# Replacements in a minibinder against an HRDC domain-containing protein

Target, an HRDC domain-containing protein from Pseudomonadota: MKYRFFHILACDPAAETEVLNRFLAERRIVAVDRQFVADGGNSFWALSVTYRDGTSADPTGAPNRPEKTRIDYREVFDERDFATFVALRTLRKELAETEGVPAYALFTNEQLAAMVRGKVRTIADLAAIEGVGKSRVEKYAAAFLKVLADSLKTTVTEEKDCAPSAD

Starting binder: SKEEEIIEELLKKIEEYMPEMKEFVKQVKKMPKKHKSKYLATVIKMQLKHMSNEQADEMEDLIEDLMEAQ

The predicted pose of the binder on its target:
């Protein structure tokens, strides 16, 4: 399977639409995926065209990329939880750079998401997350728990700030 | 600029992880700056399902950094 991508401006689509249509007519199309991106006057369609190259040529012997469902964390979390997730990612990045390792070697994005979703507050909570070993808990728990604690405090206080009667 | 540095890193990783996307990399390099970041991020998100979990996490992290740098 091969992929071709198109950027089609909503406000001026004609030239790229002609390129797209010509491309579709010349190939065996398997799928067209599309995503609209709202950006005011810069709004556009992103298209992913899945196709086979050539006219009924044999498929390649290794067309296989595993297809997996990936979580879009922007869509899963509300604003406060996403801000906490971003803070955890920033901390992970800084620590990973200091250690000279990839960020996912500390914690995966799914493990960070579990910290946010489970409202992790203690070392025991952190250690209960799947795939988190004792070594990482001992090394990093204090820093990550501090970020999580600060976000819970912010969540309670700042979301209620617009209610002047409460204070 | 930080945004441009992140775009270059993303394009480099695409060529490494998905060499079949070489034409996409060329496409993005030719685009006006105002369209690059959101287009690059959107297409990479469509392709995450075809990467290893480790590769996808790296790309997601860079995408979030890119969106913050805008």

All structures and binding outcomes below were predicted by computer, and none was measured.

## 1. Positions 21, 27 and 54

The prediction for Met21 to Leu, Gln27 to Phe and Glu54 to Val was greatly impaired binding. Leu21 kept target Phe5 and reached Tyr3, while Val54 still lay against target Tyr104. Phe27 met target His7 but gave up glutamine's hydrogen bond to the Phe5 backbone. That loss may have contributed, and the starting design was kept.

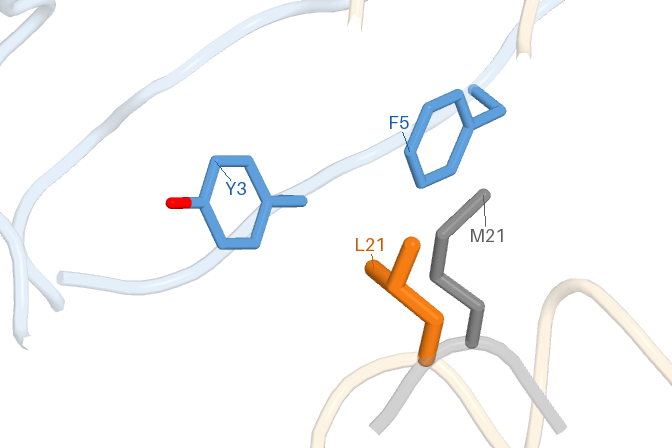
Met21 to Leu near target Tyr3 and Phe5, with the old side chain gray, the new one orange and target residues blue. Throughout, dashed lines are the polar contacts of just the one model drawn; the discussion ignores those that don't recur across predictions.

## 2. Positions 35, 37 and 47

With His35 to Tyr, Ser37 to Ala and Gln47 to Met, the modelled hold on the target was tighter. In the binder's third helix, Tyr35 retained target His7 and Asn42 and added Leu9. Met47 added target Tyr3 to its packing against Phe5, while position 37 had no lasting contact before or after. Wider coverage of the target's nonpolar strand residues plausibly helped. All three replacements were carried forward.

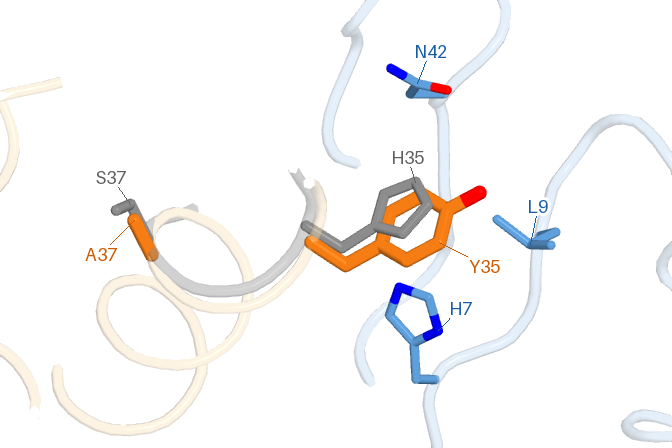
His35 to Tyr and Ser37 to Ala, with target His7, Leu9 and Asn42.

## 3. Positions 19, 39 and 54

Carrying Pro19 to Ile, Tyr39 to Ala and Glu54 to Lys, the binder was predicted to bind far less well than the best design so far. It could not be placed reliably on the target. Pro19 and Glu54 had been peripheral, whereas Tyr39 had rested against target Phe6, His7, Phe44 and Ala46, making the loss of its ring the likeliest cause.

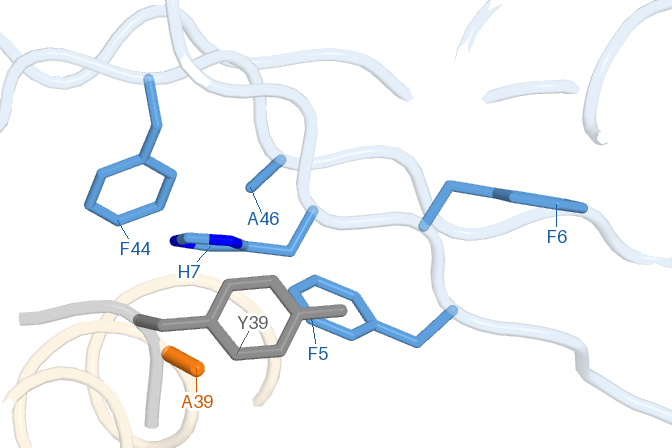
Tyr39 to Ala, with target Phe5, Phe6, His7, Phe44 and Ala46.

## 4. Positions 18, 38 and 56

Met18 to Gly, Lys38 to Tyr and Ala56 to Phe were expected to weaken binding severely. Again the binder's placement was uncertain. Lys38 had lain along target Val37 and Phe44 and formed a salt bridge with Asp39, which tyrosine cannot do. Glycine removed the side chain that had touched target Arg65, and Phe56 may have crowded target Arg70.

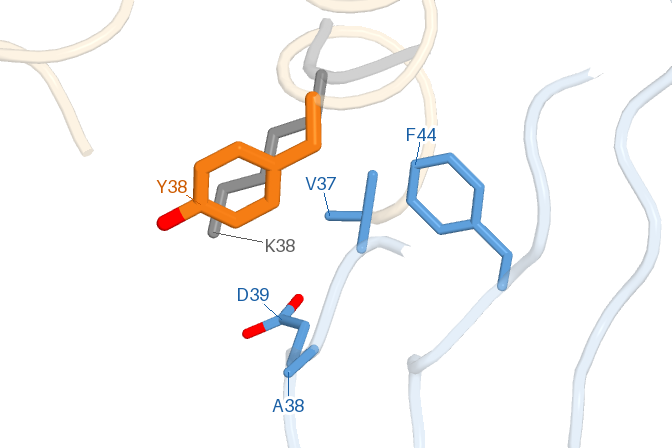
Lys38 to Tyr, with target Val37, Ala38, Asp39 and Phe44.

## 5. Positions 24, 50 and 64

It seemed that Phe24 to Tyr, His50 to Asn and Glu64 to Ala left predicted affinity lower. Tyr24 preserved the contact with target Phe5. However, Asn50 only grazed target Tyr3, where histidine had packed against both Tyr3 and Arg65, and Ala64 lost the salt bridge to target Arg89. Either loss could have mattered.

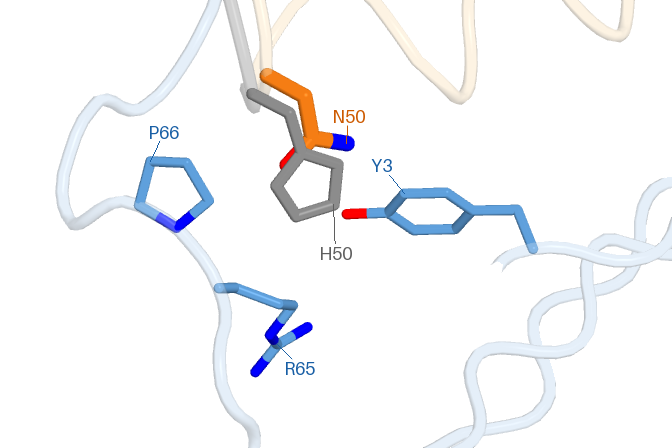
His50 to Asn, with target Tyr3, Arg65 and Pro66.

## 6. Positions 39, 47 and 60

Tyr39 to Phe, Met47 to Phe and Glu60 to Ser left the computed hold much looser than in the best design so far. Phe39 kept tyrosine's contacts, and Phe47 added target Ser48 to Tyr3 and Phe5. Ser60, short and neutral, lost the salt bridge to target Arg70. Binder Lys49 also parted from target Asp33, so weaker charge pairing was a plausible explanation.

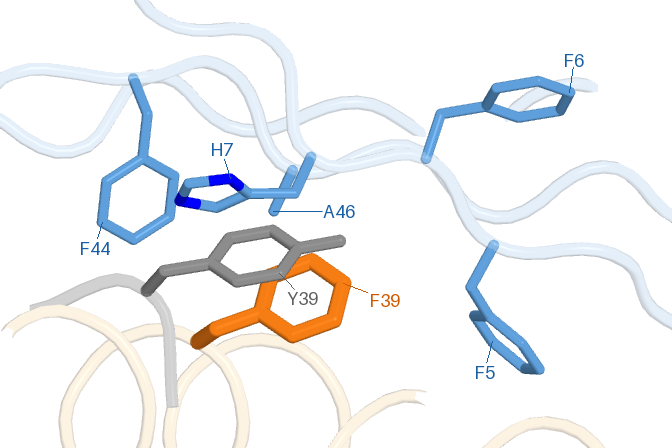
Tyr39 to Phe, with target Phe5, Phe6, His7, Phe44 and Ala46.

## 7. Positions 17, 54 and 61

Modelling of Tyr17 to Phe, Glu54 to Leu and Asp61 to Thr indicated strongly impaired binding. Asp61, in the binder's fourth helix, had paired with target Arg89 and Arg92. Threonine merely brushed Arg92 and Asn109, suggesting that this basic patch needed a negative charge. Position 17 also lost its backbone hydrogen bond to target Arg65, and Leu54 made no lasting contact.

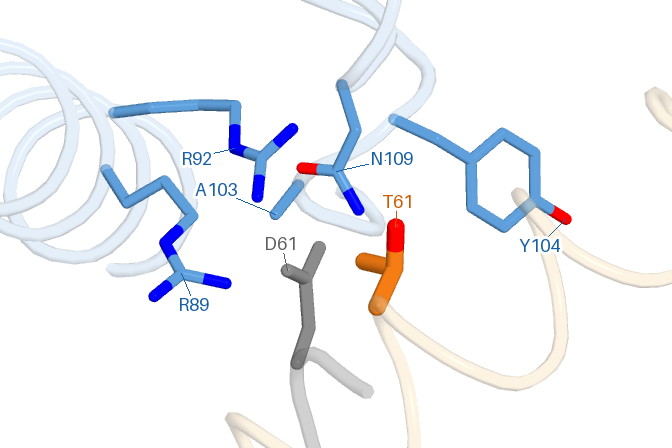
Asp61 to Thr, with target Arg89, Arg92 and Asn109.

## 8. Positions 20, 39 and 47

The mutant with Glu20 to Asp, Tyr39 to Phe and Met47 to Gln had a looser predicted hold. Asp20, in a binder loop, kept its charge but lost glutamate's contacts with target Tyr3 and Arg65, perhaps for lack of reach. Gln47 also lost Tyr3, whereas Phe39 held its contacts and added target Phe5. Poorer coverage of Tyr3 may have contributed.

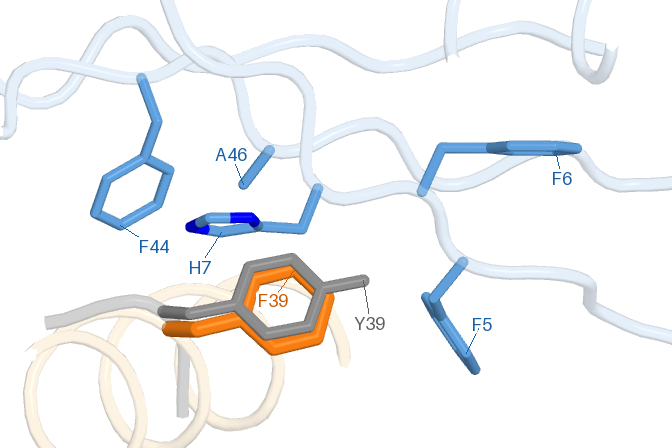
Tyr39 to Phe amid target Phe5, Phe6, His7, Phe44 and Ala46.

## 9. Positions 49, 57 and 60

Carrying Lys49 to Tyr, Asp57 to Gln and Glu60 to Ala, the binder was greatly impaired in computed binding. Lys49 had formed salt bridges with target Asp33 and Glu67, and both acids had paired with target Arg70. Without these charges the binder shifted, bringing Tyr49 to target Val101 and Pro102, and Gln57 to target Tyr104, Gln111 and Arg136. The new hydrogen bonds apparently did not compensate.

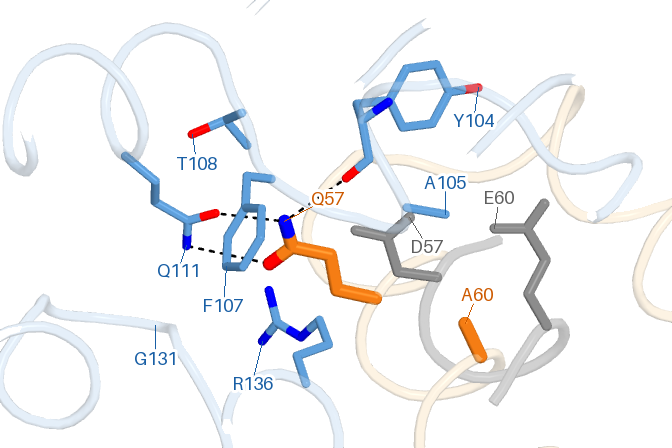
Asp57 to Gln and Glu60 to Ala, with target Tyr104, Ala105, Gln111 and Arg136.

## 10. Positions 13, 42 and 56

Lys13 to Met, Thr42 to Val and Ala56 to Val were expected to reduce binding sharply. Position 13 stayed off the interface, Val42 kept target Gln35, Val37 and Ala46, and Val56 still touched target Arg70. The binder lost contacts with target Arg65 and Glu67 elsewhere, but those at the replaced sites did not explain the outcome. Valine's modest helix propensity may have mattered at position 56.

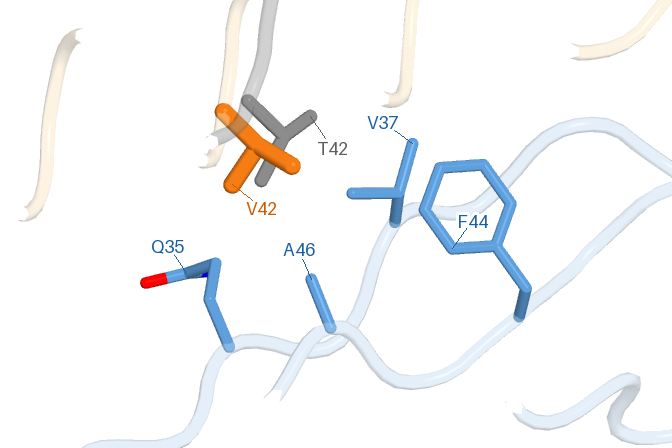
Thr42 to Val, with target Gln35, Val37, Phe44 and Ala46.

## 11. Positions 20, 57 and 61

Glu20 to Pro, Asp57 to Met and Asp61 to Ser appeared to leave predicted affinity far lower. Pro20 kept target Tyr3 but lost the salt bridge to Arg65. Met57 and Ser61 made no lasting contacts where the aspartates had engaged target Arg70, Arg89 and Arg92. The binder shifted, consistent with these acids serving as anchors.

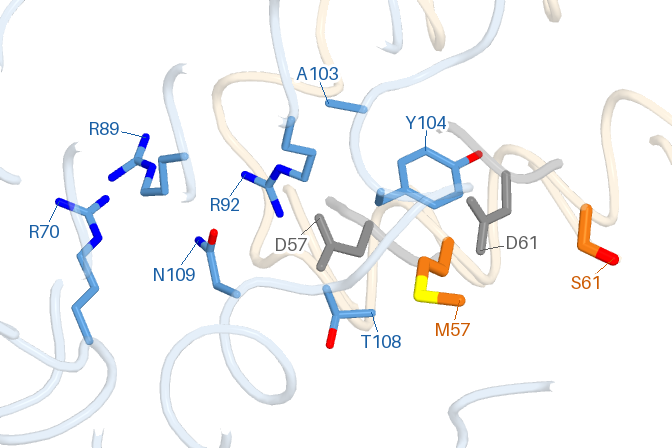
Asp57 to Met and Asp61 to Ser, with target Arg70, Arg89, Arg92 and Asn109.

## 12. Positions 20, 49 and 54

Glu20 to Ala, Lys49 to Ile and Glu54 to Ala loosened the modelled hold relative to the best design so far. Ile49 only skimmed target Arg70, giving up lysine's salt bridges to Asp33 and Glu67 and its backbone hydrogen bond with Lys68. Ala20 kept target Tyr3 but not Arg65. These polar losses probably mattered more than position 54's faint contact with target Tyr104.

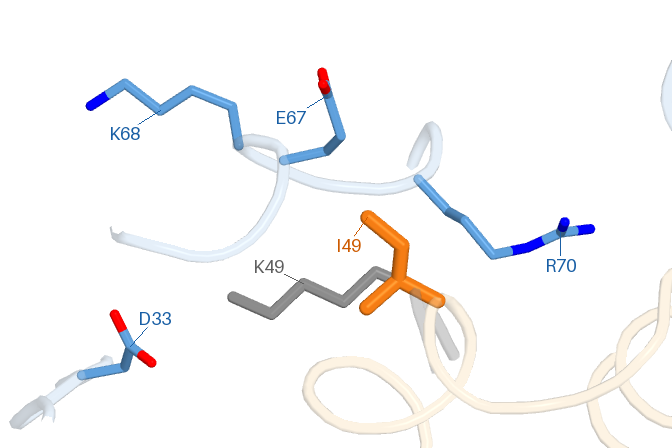
Lys49 to Ile, with target Asp33, Glu67, Lys68 and Arg70.

## 13. Positions 38, 43 and 60

The model output for Lys38 to Arg, Val43 to Ala and Glu60 to Ile was much weaker binding. The binder shifted, and Arg38 paired with target Glu79 instead of Asp39. Ala43 still touched target Phe5, though with less bulk, while Ile60 lay against target Arg89 and lost the Arg70 salt bridge. Any of these could have unsettled the original fit.

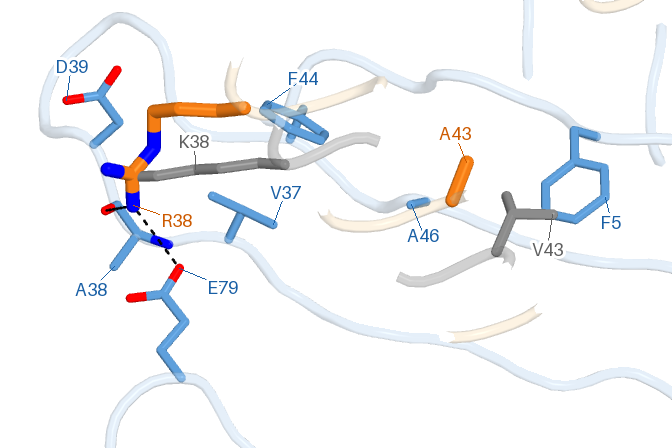
Lys38 to Arg and Val43 to Ala, with target Phe5, Asp39, Phe44 and Glu79.

## 14. Positions 31, 39 and 56

With Met31 to Ala, Tyr39 to Phe and Ala56 to Ser, the predicted hold was far looser. Ala31, in a binder loop, no longer reached target His7. Phe39 packed as tyrosine had, and Ser56 exchanged contact with target Arg70 for a hydrogen bond to Lys68. The salt bridges from binder Lys49 to target Glu67 and from binder Asp57 to target Arg70 also disappeared, possibly adding to the cost.

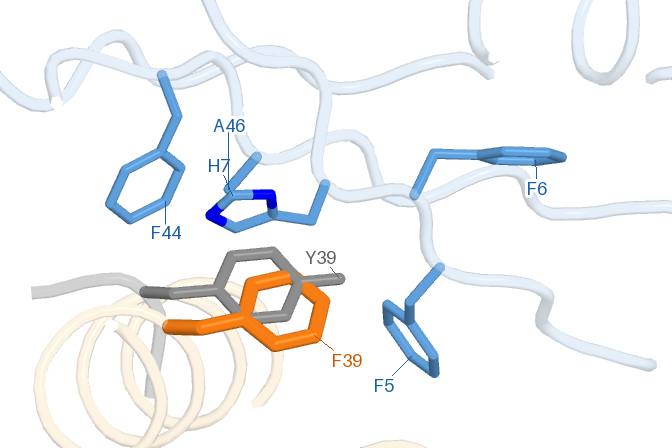
Tyr39 to Phe beside target Phe5, Phe6, His7, Phe44 and Ala46.

## 15. Positions 39, 56 and 60

Carrying Tyr39 to Phe, Ala56 to Ser and Glu60 to Asp, the binder was about unchanged in predicted binding, and the best design so far was retained. Phe39 preserved the ring contacts, Ser56 grazed target Arg70, and Asp60 maintained the salt bridge to it. The tyrosine hydroxyl therefore seemed dispensable. Because mutant 14 shared the first two replacements, its decline probably reflected the loss of Met31, unless Asp60 compensated here.

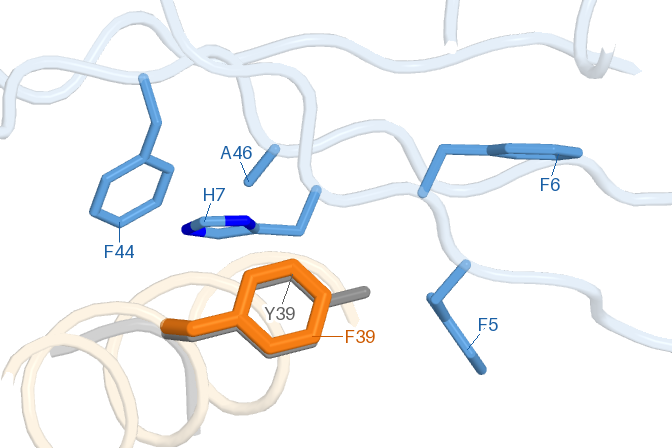
Tyr39 to Phe, shown with target Phe5, Phe6, His7, Phe44 and Ala46.

## 16. Positions 15, 37 and 53

Glu15 to Leu, Ala37 to Ser and Asn53 to Asp were expected to weaken binding. Positions 15 and 37 had no lasting target contact, while Asp53 turned a marginal contact with target Arg70 into a salt bridge. Elsewhere, binder Met18 and Glu20 lost target Arg65, but other polar contacts formed, so the contacts gave no clear explanation.

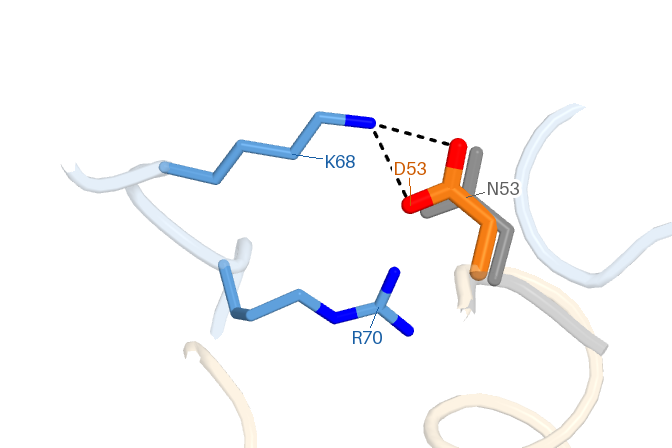
Asn53 to Asp, with target Lys68 and Arg70.

## 17. Positions 53, 61 and 64

Asn53 to Ala, Asp61 to Ser and Glu64 to Asp seemed to leave computed affinity lower. Position 53 remained marginal, and Asp64 kept the salt bridge to target Arg89. Ser61 only brushed target Arg89 and Arg92. As in mutants 7 and 11, the decline accompanied loss of the charge at position 61, the most plausible cause.

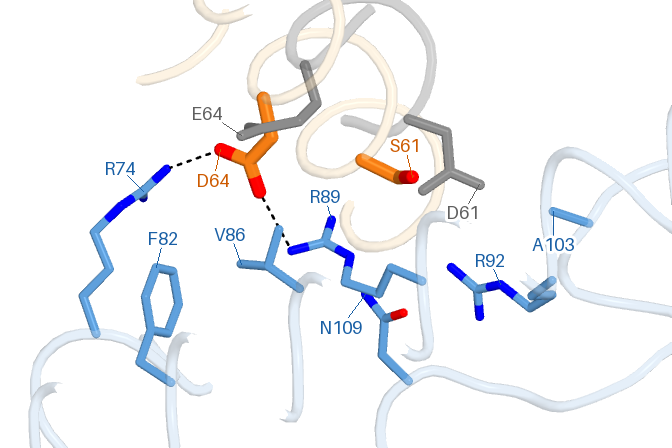
Asp61 to Ser and Glu64 to Asp, with target Arg74, Arg89 and Arg92.

## 18. Positions 11, 43 and 47

Leu11 to Met, Val43 to Ile and Met47 to His left the predicted hold tighter than in the best design so far. Position 11 stayed off the interface. The larger Ile43 extended its packing from target Phe5 to Ala46 and Leu47. His47 gave up target Phe5 but kept Tyr3 and formed a hydrogen bond to Ser48. Fuller packing beside a matched polar contact may explain the gain. All three replacements were kept.

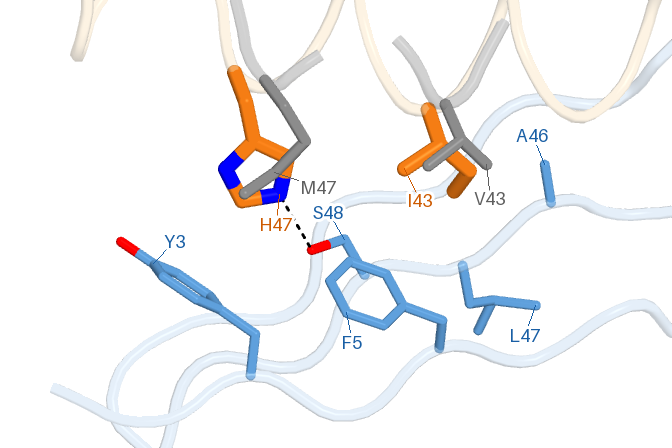
Met47 to His and Val43 to Ile, with target Tyr3, Phe5, Ala46, Leu47 and Ser48.

## Final design and preferences of the target

Mutant 18 was the best design overall: SKEEEIIEELMKKIEEYMPEMKEFVKQVKKMPKKYKAKYLATIIKMHLKHMSNEQADEMEDLIEDLMEAQ

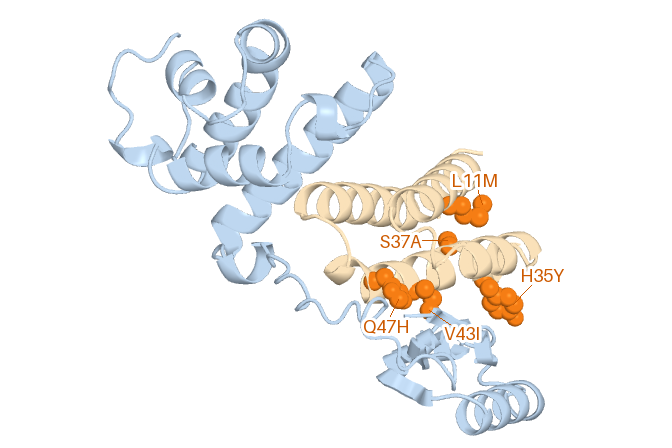
The final complex, with the target pale blue, the binder pale orange and side chains differing from the start as orange spheres.

With Met11, Tyr35, Ala37, Ile43 and His47, this design had a confidently modelled interface and was predicted to bind far better than the start. Because replacements came in groups, individual roles remain inferences.

Against the target's strands, the predictions favor substantial nonpolar side chains: Tyr35 at target His7 and Leu9, Met31 at target His7, an aromatic ring at position 39 against target Phe6 and Phe44, and Ile43 at target Phe5. Binder Met21, Phe24, Thr42 and Met46 complete this surface, and His47 offers a ring to target Tyr3 and a hydrogen bond to Ser48.

They also favor complementary charges. Binder Lys38 and Lys49 meet target Asp39 and Glu67. Acids at binder positions 57 and 60 meet target Arg70, those at 61 and 64 meet the Arg89 and Arg92 patch, and Asp65 meets target Lys93. The predictions argue against neutralizing these charges, especially at 49, 60 and 61, against alanine at 31 or 39, and tentatively against bulk at 56.